User: The target is endoribonuclease YbeY.

Target sequence: MMRVLIRSESHYKFDKKLITRAVSQKLLKHIKRSAEVSLSIVGNRKMQALNKTYRDRDYPTDVLSFPLSESADPKIAFVDLPDNVLRLGDIVISYPLAIQLAKDKNLLVDDAIIQLALHGLDHLLGIHHPE

Starting minibinder: PSILDVMYNFFQKKLNEPGVSPEEKKVLEEILKVIEEGKEKAKKGEIDANKDFSQYWIKVINVAARNRQALSLDTVFDIYKLGKELYKLSKKLQ

Computed backbone of the complex, before any changes:
């Protein structure tokens, strides 16, 4: 079972079902057990603060990824979880920059968000990939 | 302060921040209880508060991950930052 937890900082318009399906399909191709990823859709002020704090870049970026295992020992983390769910971490997407990406590439906004989410997921899978 | 003290002080500070929801407060209190158990064992000499912190940090991560929806986005990312800092500090103390 693949769980995609989506939060939005504001009343941004996007299709949660479409995004969940796309992210879940990619998870199913790479992970052979139950997995969870968190997706947060934010404004540029929050993104700039995160990028400053974590990448020492004082400007917003379109997507950031935060692998949970980088702050933990992956072998030990899985022993103590009662539900046996692999939790990959967090993907953060700037809604304004997703809008700009949609404009620049002639995409629907939902497709731009999906593109950014899948890019962020590639980063998490490269760090947490069991293969 | 020991690494377990650094962990405790961080989450105690988060708990006392203005605007913490009741749901987040409950998760932070559970996290503090895990750390307190480690500090108590270290006080008794059963573990080393610097060398043996990681088993408690993993428990903290598991509590936070199981309750991610209750934690503010700021708290989640501050936890990521703390984890990196704890392991960096651990390397310096070896």

Advisor: Every structure and outcome here is a computed prediction, with no experimental confirmation.

User: Evaluate how Ala65Lys + Arg66Asn + Phe77Leu affects the starting binder.

Advisor: It probably underperforms by a wide margin, with no reliable bound structure. The binder's Phe77, on helix 4, originally rests against target Leu50, Tyr54, Phe66, Asp90 and Val92, while its Ala65 and Arg66 only graze the surface. Leucine may fit that largely hydrophobic patch poorly, but the mutations cannot be separated. The start remains the running best.

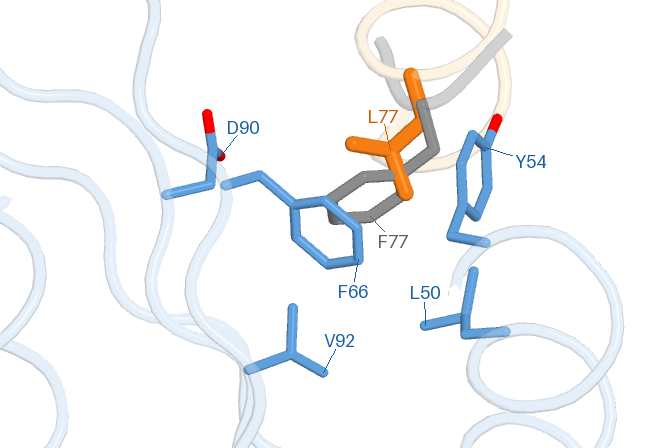
Phe77Leu, with the old side chain gray and the new one orange, beside target Leu50, Tyr54, Phe66 and Val92 in blue. Here and below, any dashes link polar atoms that lie close in one sampled model; the text follows the consensus of the predictions, so the two can differ.

User: Any binding benefit from Ile61Leu + Asn62Met + Ala65Asn + Leu71Glu?

Advisor: None. It is a large predicted liability, and its placement is uncertain. Beforehand, binder Ile61 touches target Leu68 and Ala72, binder Asn62 meets target Leu81, and the binder's Leu71 backbone hydrogen-bonds to target Arg7. Larger side chains at 62 and 65 might crowd this face of helix 3.

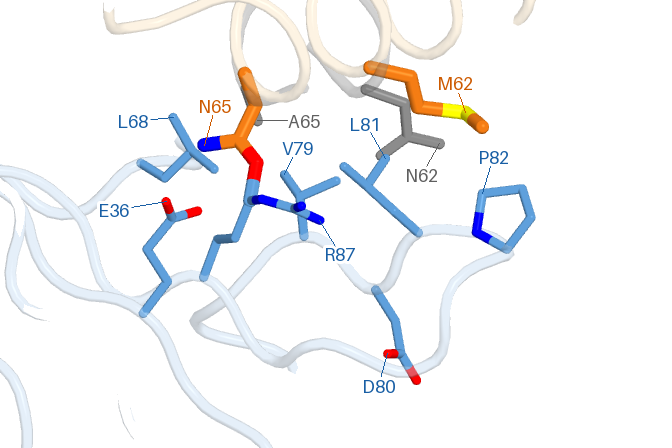
Ala65Asn + Asn62Met near target Glu36, Leu68, Leu81 and Arg87.

User: Tell me whether Arg66Leu + Leu71Phe + Tyr80Gly gains or loses affinity.

Advisor: It loses much of its predicted affinity, and no convincing complex forms. Binder Tyr80 lies against target Phe66, Leu68 and Asp90, hydrogen-bonding to Asp90 and the Phe66 backbone. Glycine removes that side chain and tends to weaken helices, making it a plausible, though unisolated, cause.

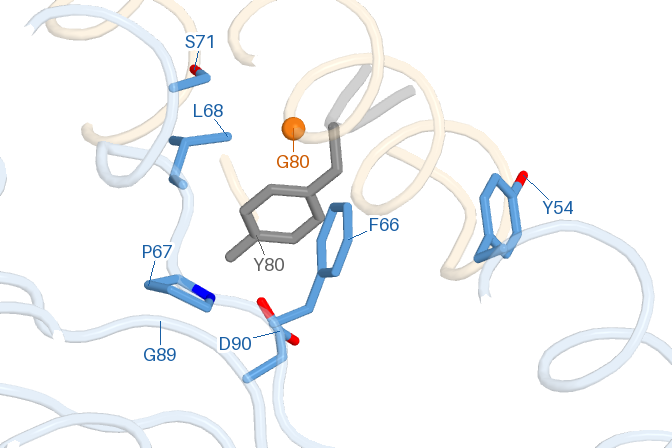
Tyr80Gly beside target Phe66, Leu68 and Asp90.

User: How does Tyr80Arg compare with the running best?

Advisor: It probably underperforms, so it is dropped. The arginine forms a salt bridge with target Asp90 and hydrogen-bonds to the backbone of target Phe66 and Pro67, but gives up the ring's packing against target Leu68. Binder Trp57, Ile58 and Ile61 also lose contacts with the target's Leu68 to Ala72 loop, which may outweigh the new charge pairing.

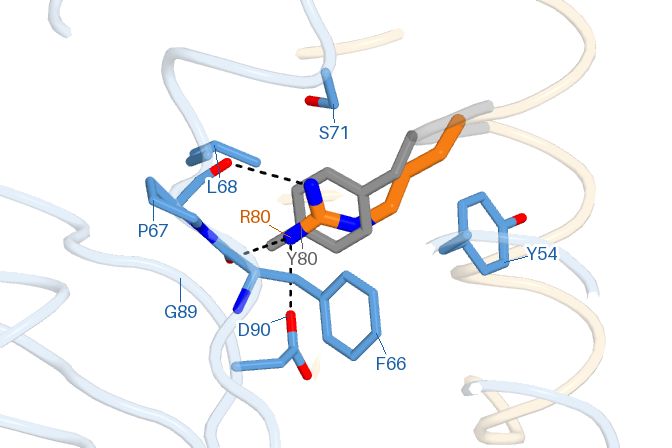
Tyr80Arg with target Phe66, Pro67, Leu68 and Asp90.

User: Any binding benefit from Phe53Tyr + Arg66Met + Phe77Met?

Advisor: Yes, a predicted benefit, and this candidate becomes the running best. Where binder Arg66 only brushed target Arg87, Met66 settles against target Leu81 and Asp83. Binder Met77 keeps contact with target Leu50, Phe66 and Asp90, while binder Tyr53 has no steady partner. The binder's Ala65 and Gln69 backbones gain hydrogen bonds to target Arg87 and Arg7, respectively. Flexible, nonpolar methionine plausibly suits both leucine-containing patches, but no single mutation can take the credit.

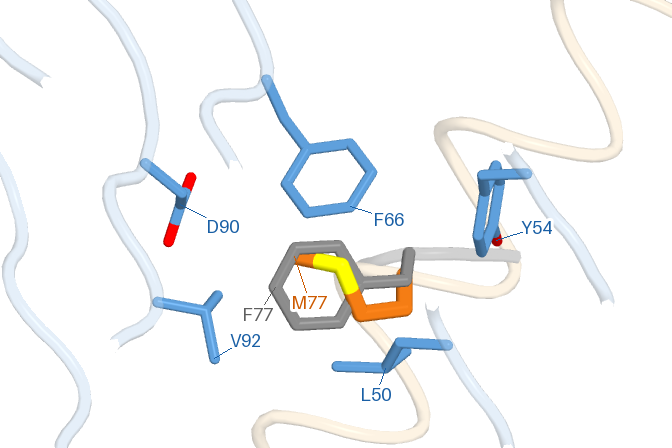
Phe77Met among target Leu50, Tyr54, Phe66, Asp90 and Val92.

User: Does Ile61Lys + Ala65Glu + Met77Glu + Tyr87Phe gain or lose affinity?

Advisor: It is predicted to lose heavily and cannot be placed with confidence. In the running best, binder Ile61 touches target Ser71, binder Tyr87 touches target Pro74, and binder Met77 covers target Leu50, Phe66 and Asp90. Burying glutamate among those hydrophobic residues, next to another acid, is likely costly, although the new charges at 61 and 65 may contribute.

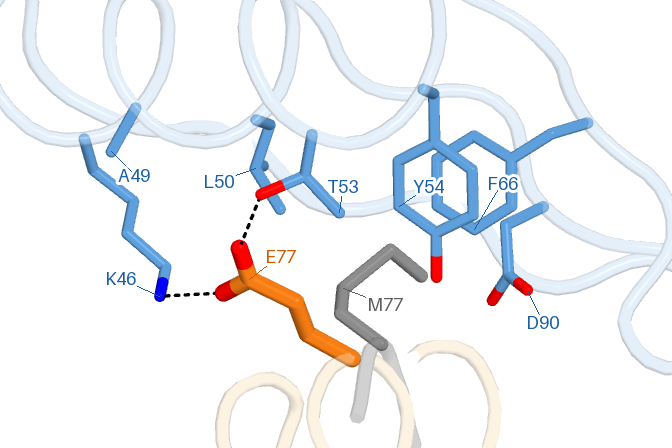
Met77Glu near target Leu50, Tyr54, Phe66 and Asp90.

User: Evaluate Tyr80Arg on the current running best.

Advisor: It probably outperforms the reference and is carried forward. Tyrosine here contacts target Phe66, Leu68, Ser71 and Asp90. Arginine stays against target Phe66 and extends the backbone hydrogen bonding to Pro67, plausibly because its guanidinium group suits exposed carbonyls. The same mutation hurt the starting design, so its value seems to depend on the surrounding residues, perhaps nearby binder Met77. The contacts do not fully explain the reversal.

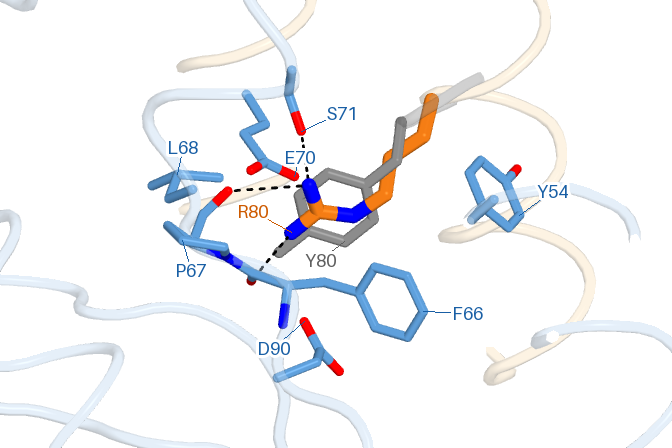
Tyr80Arg beside target Phe66, Pro67, Ser71 and Asp90.

User: Any binding benefit from Gln55Pro?

Advisor: No predicted benefit and no clear harm, so the running best stands. Neither residue at this helix 3 position steadily touches the target, though binder Leu73 loses its contact with target Ser40. Proline usually disrupts helices, but no clear penalty appears here.

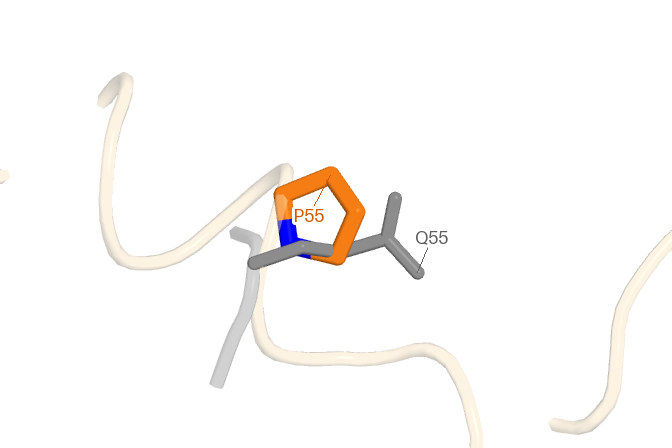
Gln55Pro, with no target residue close enough to be drawn.

User: Tell me whether Met77Trp + Arg80Met + Lys91Gln gains or loses affinity.

Advisor: Predicted affinity falls sharply, leaving no dependable binding mode. Methionine cannot supply binder Arg80's hydrogen bonds to the backbone of target Phe66 and Pro67, and tryptophan may be too bulky beside target Leu50 and Tyr54. Removing binder Lys91 could ease repulsion from target Lys75, but any such relief is insufficient.

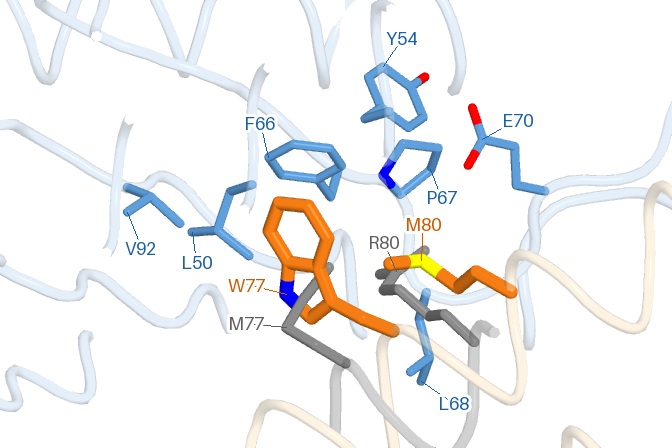
Arg80Met + Met77Trp with target Leu50, Tyr54, Phe66 and Pro67.

User: Evaluate Ala65Gln against the running best.

Advisor: It probably underperforms. The backbone hydrogen bond to target Arg87 survives, and glutamine adds packing against target Leu68, so the contacts do not explain the decline. One possibility is that partly burying a polar amide costs more than the packing returns.

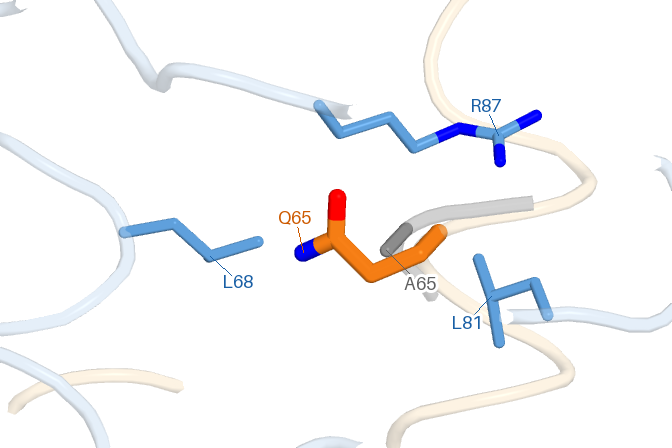
Ala65Gln near target Leu68, Leu81 and Arg87.

User: Is there a binding benefit from Ser54Ile + Ile61Lys + Met66Asn + Arg80Tyr?

Advisor: None. It is a severe predicted liability, with no trustworthy complex. Binder Ser54 has little contact to lose, but the other mutations replace Ile61 against target Phe78, Met66 against target Leu81, Pro82 and Asp83, and Arg80 at the target backbone. Since tyrosine at 80 supported a complex earlier, making 61 and 66 polar may be the greater problem.

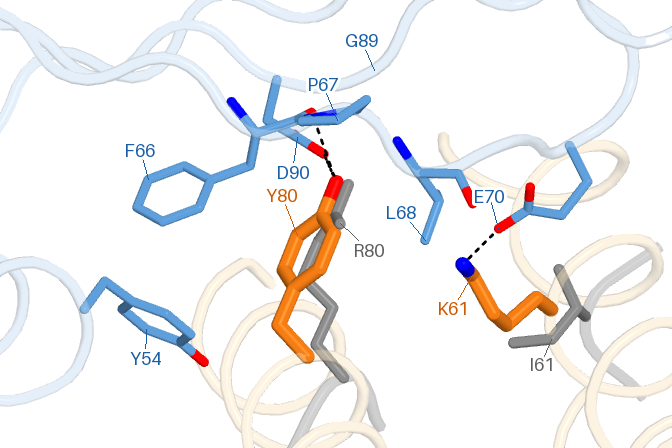
Arg80Tyr + Ile61Lys with target Phe66, Pro67, Leu68 and Asp90.

User: Does Val76Ile gain or lose affinity?

Advisor: It loses predicted affinity. Valine on helix 4 only skims target Asp90, and isoleucine skims target Arg7 as well. Binder Arg68 gains a backbone hydrogen bond to that arginine, but loses its hydrogen bond to target Ser38 and its packing against target Leu5. The extra methyl group may nudge this neighbor out of a better arrangement.

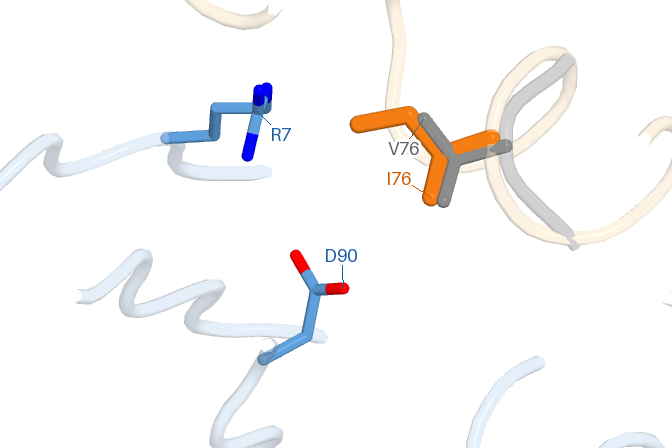
Val76Ile beside target Arg7 and Asp90.

User: How does Ile58His + Met66Val + Arg80Glu + Lys91Thr compare with the running best?

Advisor: It probably falls far short, and its position on the target is unresolved. Unlike binder Arg80, glutamate cannot donate hydrogen bonds to the target backbone, and it would bring negative charge near target Glu70 and Asp90. Disturbing binder Ile58 against target Ile76, or binder Met66 against target Leu81, could add to the loss.

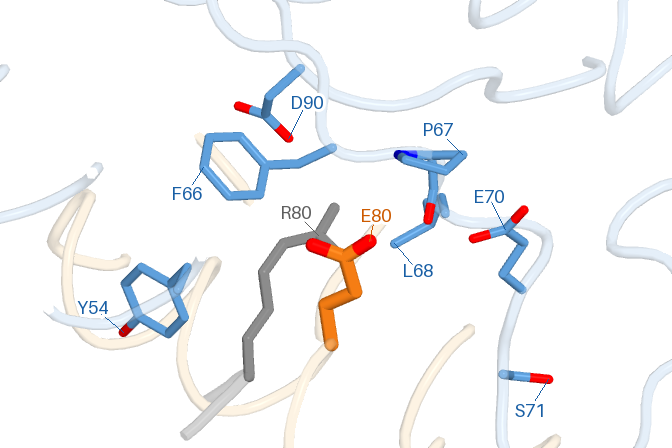
Arg80Glu near target Phe66, Pro67, Glu70 and Asp90.

User: Any binding benefit from Ser54Ala + Trp57Phe + Ile58Ala + Gln69Ala?

Advisor: Yes, a predicted benefit, making this the new running best. Binder Ser54 and Trp57 had only glancing contacts, whereas Ala54 now rests on target Ile76 and Phe57 on target Ala72 and Ile76. Binder Ala58 largely gives up its contact with that isoleucine, and binder Tyr53 gains a hydrogen bond to target Asp73. Binder Ala69 retains glutamine's contact with target Leu5 and its backbone bond to target Arg7. Together, the smaller side chains may let helix 3 fit the target loop more closely.

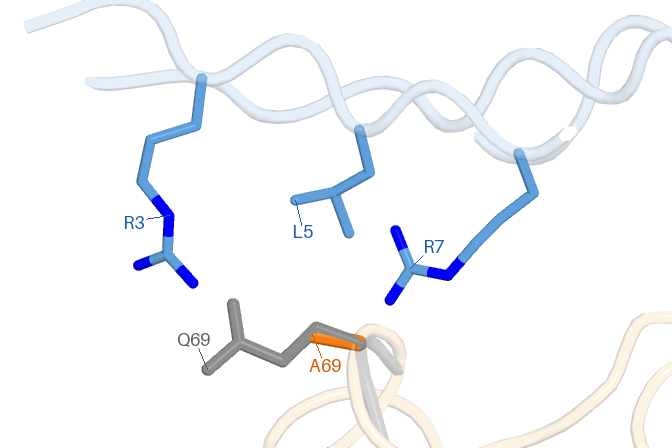
Gln69Ala beside target Arg3, Leu5 and Arg7.

User: Tell me whether Tyr53Leu + Arg68Leu + Arg80Glu gains or loses affinity.

Advisor: It is expected to lose a great deal, with no credible bound arrangement. Binder Arg68 lies against the target's strands, hydrogen-bonding to Ser38 and forming a salt bridge with Asp90. Leucine can do neither, nor can it replace binder Tyr53's bond to target Asp73. The charge at 80 also reverses, so several losses probably combine.

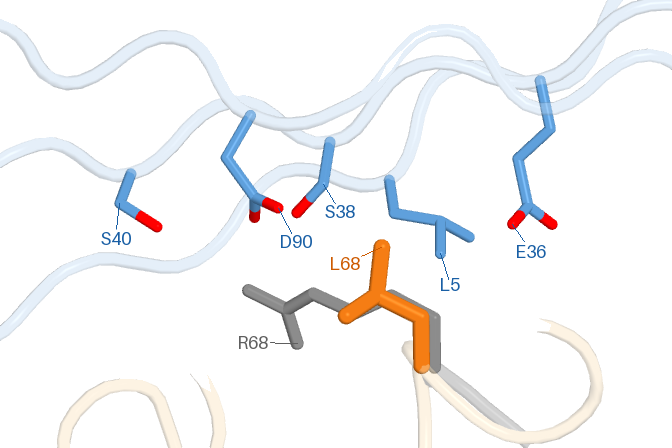
Arg68Leu laid onto the earlier design's pose, near target Leu5, Ser38 and Asp90.

User: Evaluate Met66Asn + Arg68Lys + Met77Glu against the running best.

Advisor: It probably underperforms badly, and no reliable complex emerges. Both binder methionines become polar, at sites facing target Leu81 and Pro82 and target Leu50, Tyr54 and Phe66. Lysine keeps the charge at 68 but may not bridge target Ser38 and Asp90 as arginine does. Its effect alone is unknown.

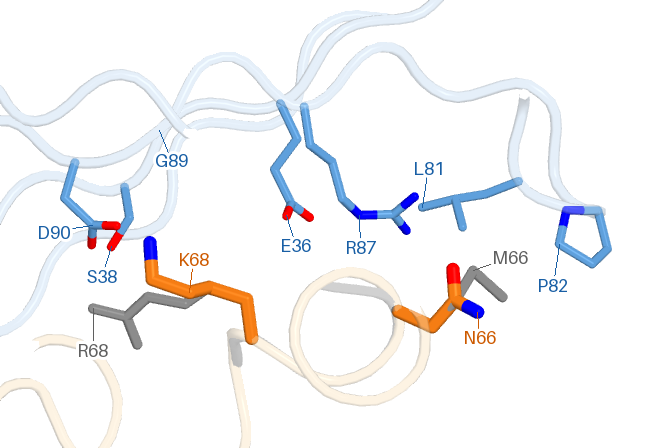
Arg68Lys + Met66Asn laid onto the earlier design's pose, with target Ser38, Leu81, Pro82 and Asp90.

User: Any binding benefit from Phe57Ser + Met66Tyr + Arg68Tyr + Ala69Ser?

Advisor: None. It is a major predicted liability, with no well-defined placement. Serine at 57 removes the ring lying on target Ala72 and Ile76, and tyrosine at 68 cannot form the salt bridge to target Asp90. Added bulk at 66 and a hydroxyl at 69, beside target Leu5, might also interfere.

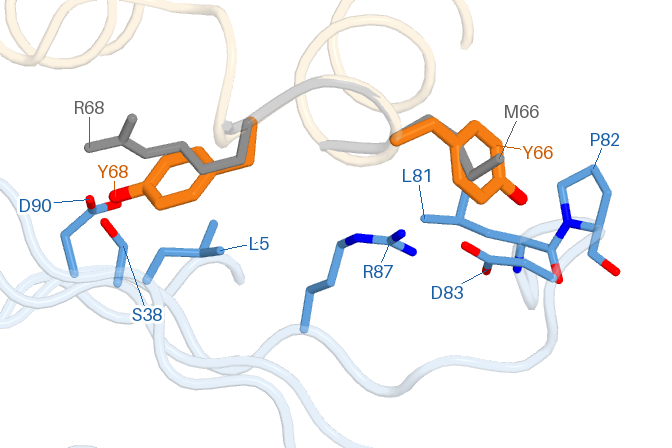
Arg68Tyr + Met66Tyr laid onto the earlier design's pose, near target Leu5, Ser38, Leu81 and Asp90.

User: Which design is best overall?

Advisor: The one carrying Phe53Tyr + Arg66Met + Phe77Met, then Tyr80Arg, then Ser54Ala + Trp57Phe + Ile58Ala + Gln69Ala. It is predicted to bind far better than the start, with a confidently modelled interface.

Final sequence: PSILDVMYNFFQKKLNEPGVSPEEKKVLEEILKVIEEGKEKAKKGEIDANKDYAQYFAKVINVAAMNRAALSLDTVMDIRKLGKELYKLSKKLQ

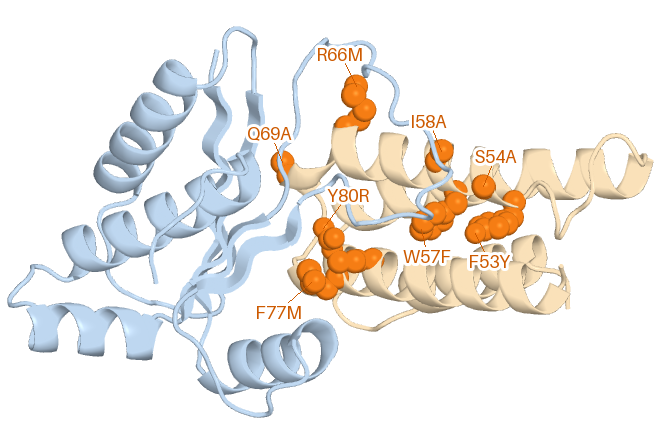
The final complex, with the target pale blue, the binder pale orange and side chains that differ from the start as orange spheres.

User: What does this target want from a binder?

Advisor: On binder helix 4, the predictions favor a well-fitting hydrophobic residue at 77, here methionine, against target Leu50, Tyr54 and Phe66. Position 80 suits a hydrogen-bond donor reaching the target backbone around Phe66, with arginine preferred to tyrosine only after the changes at 53, 66 and 77. Binder Asp74 adds a salt bridge to target Lys46.

On helix 3, they favor Arg68 linking target Ser38 and Asp90, Met66 against the target's Leu81 to Asp83 loop, Ala54 and Phe57 against target Ile76, and Tyr53 bonding to target Asp73. Alanine suffices at 65 and 69, where the binder's backbone makes the hydrogen bonds.

They disfavor glutamine at 65 and isoleucine at 76, each tested alone. Glutamate at 77 or 80 and replacement of Arg68 also look best avoided, though that evidence, like the support for most favored residues, comes from candidates with several mutations at once.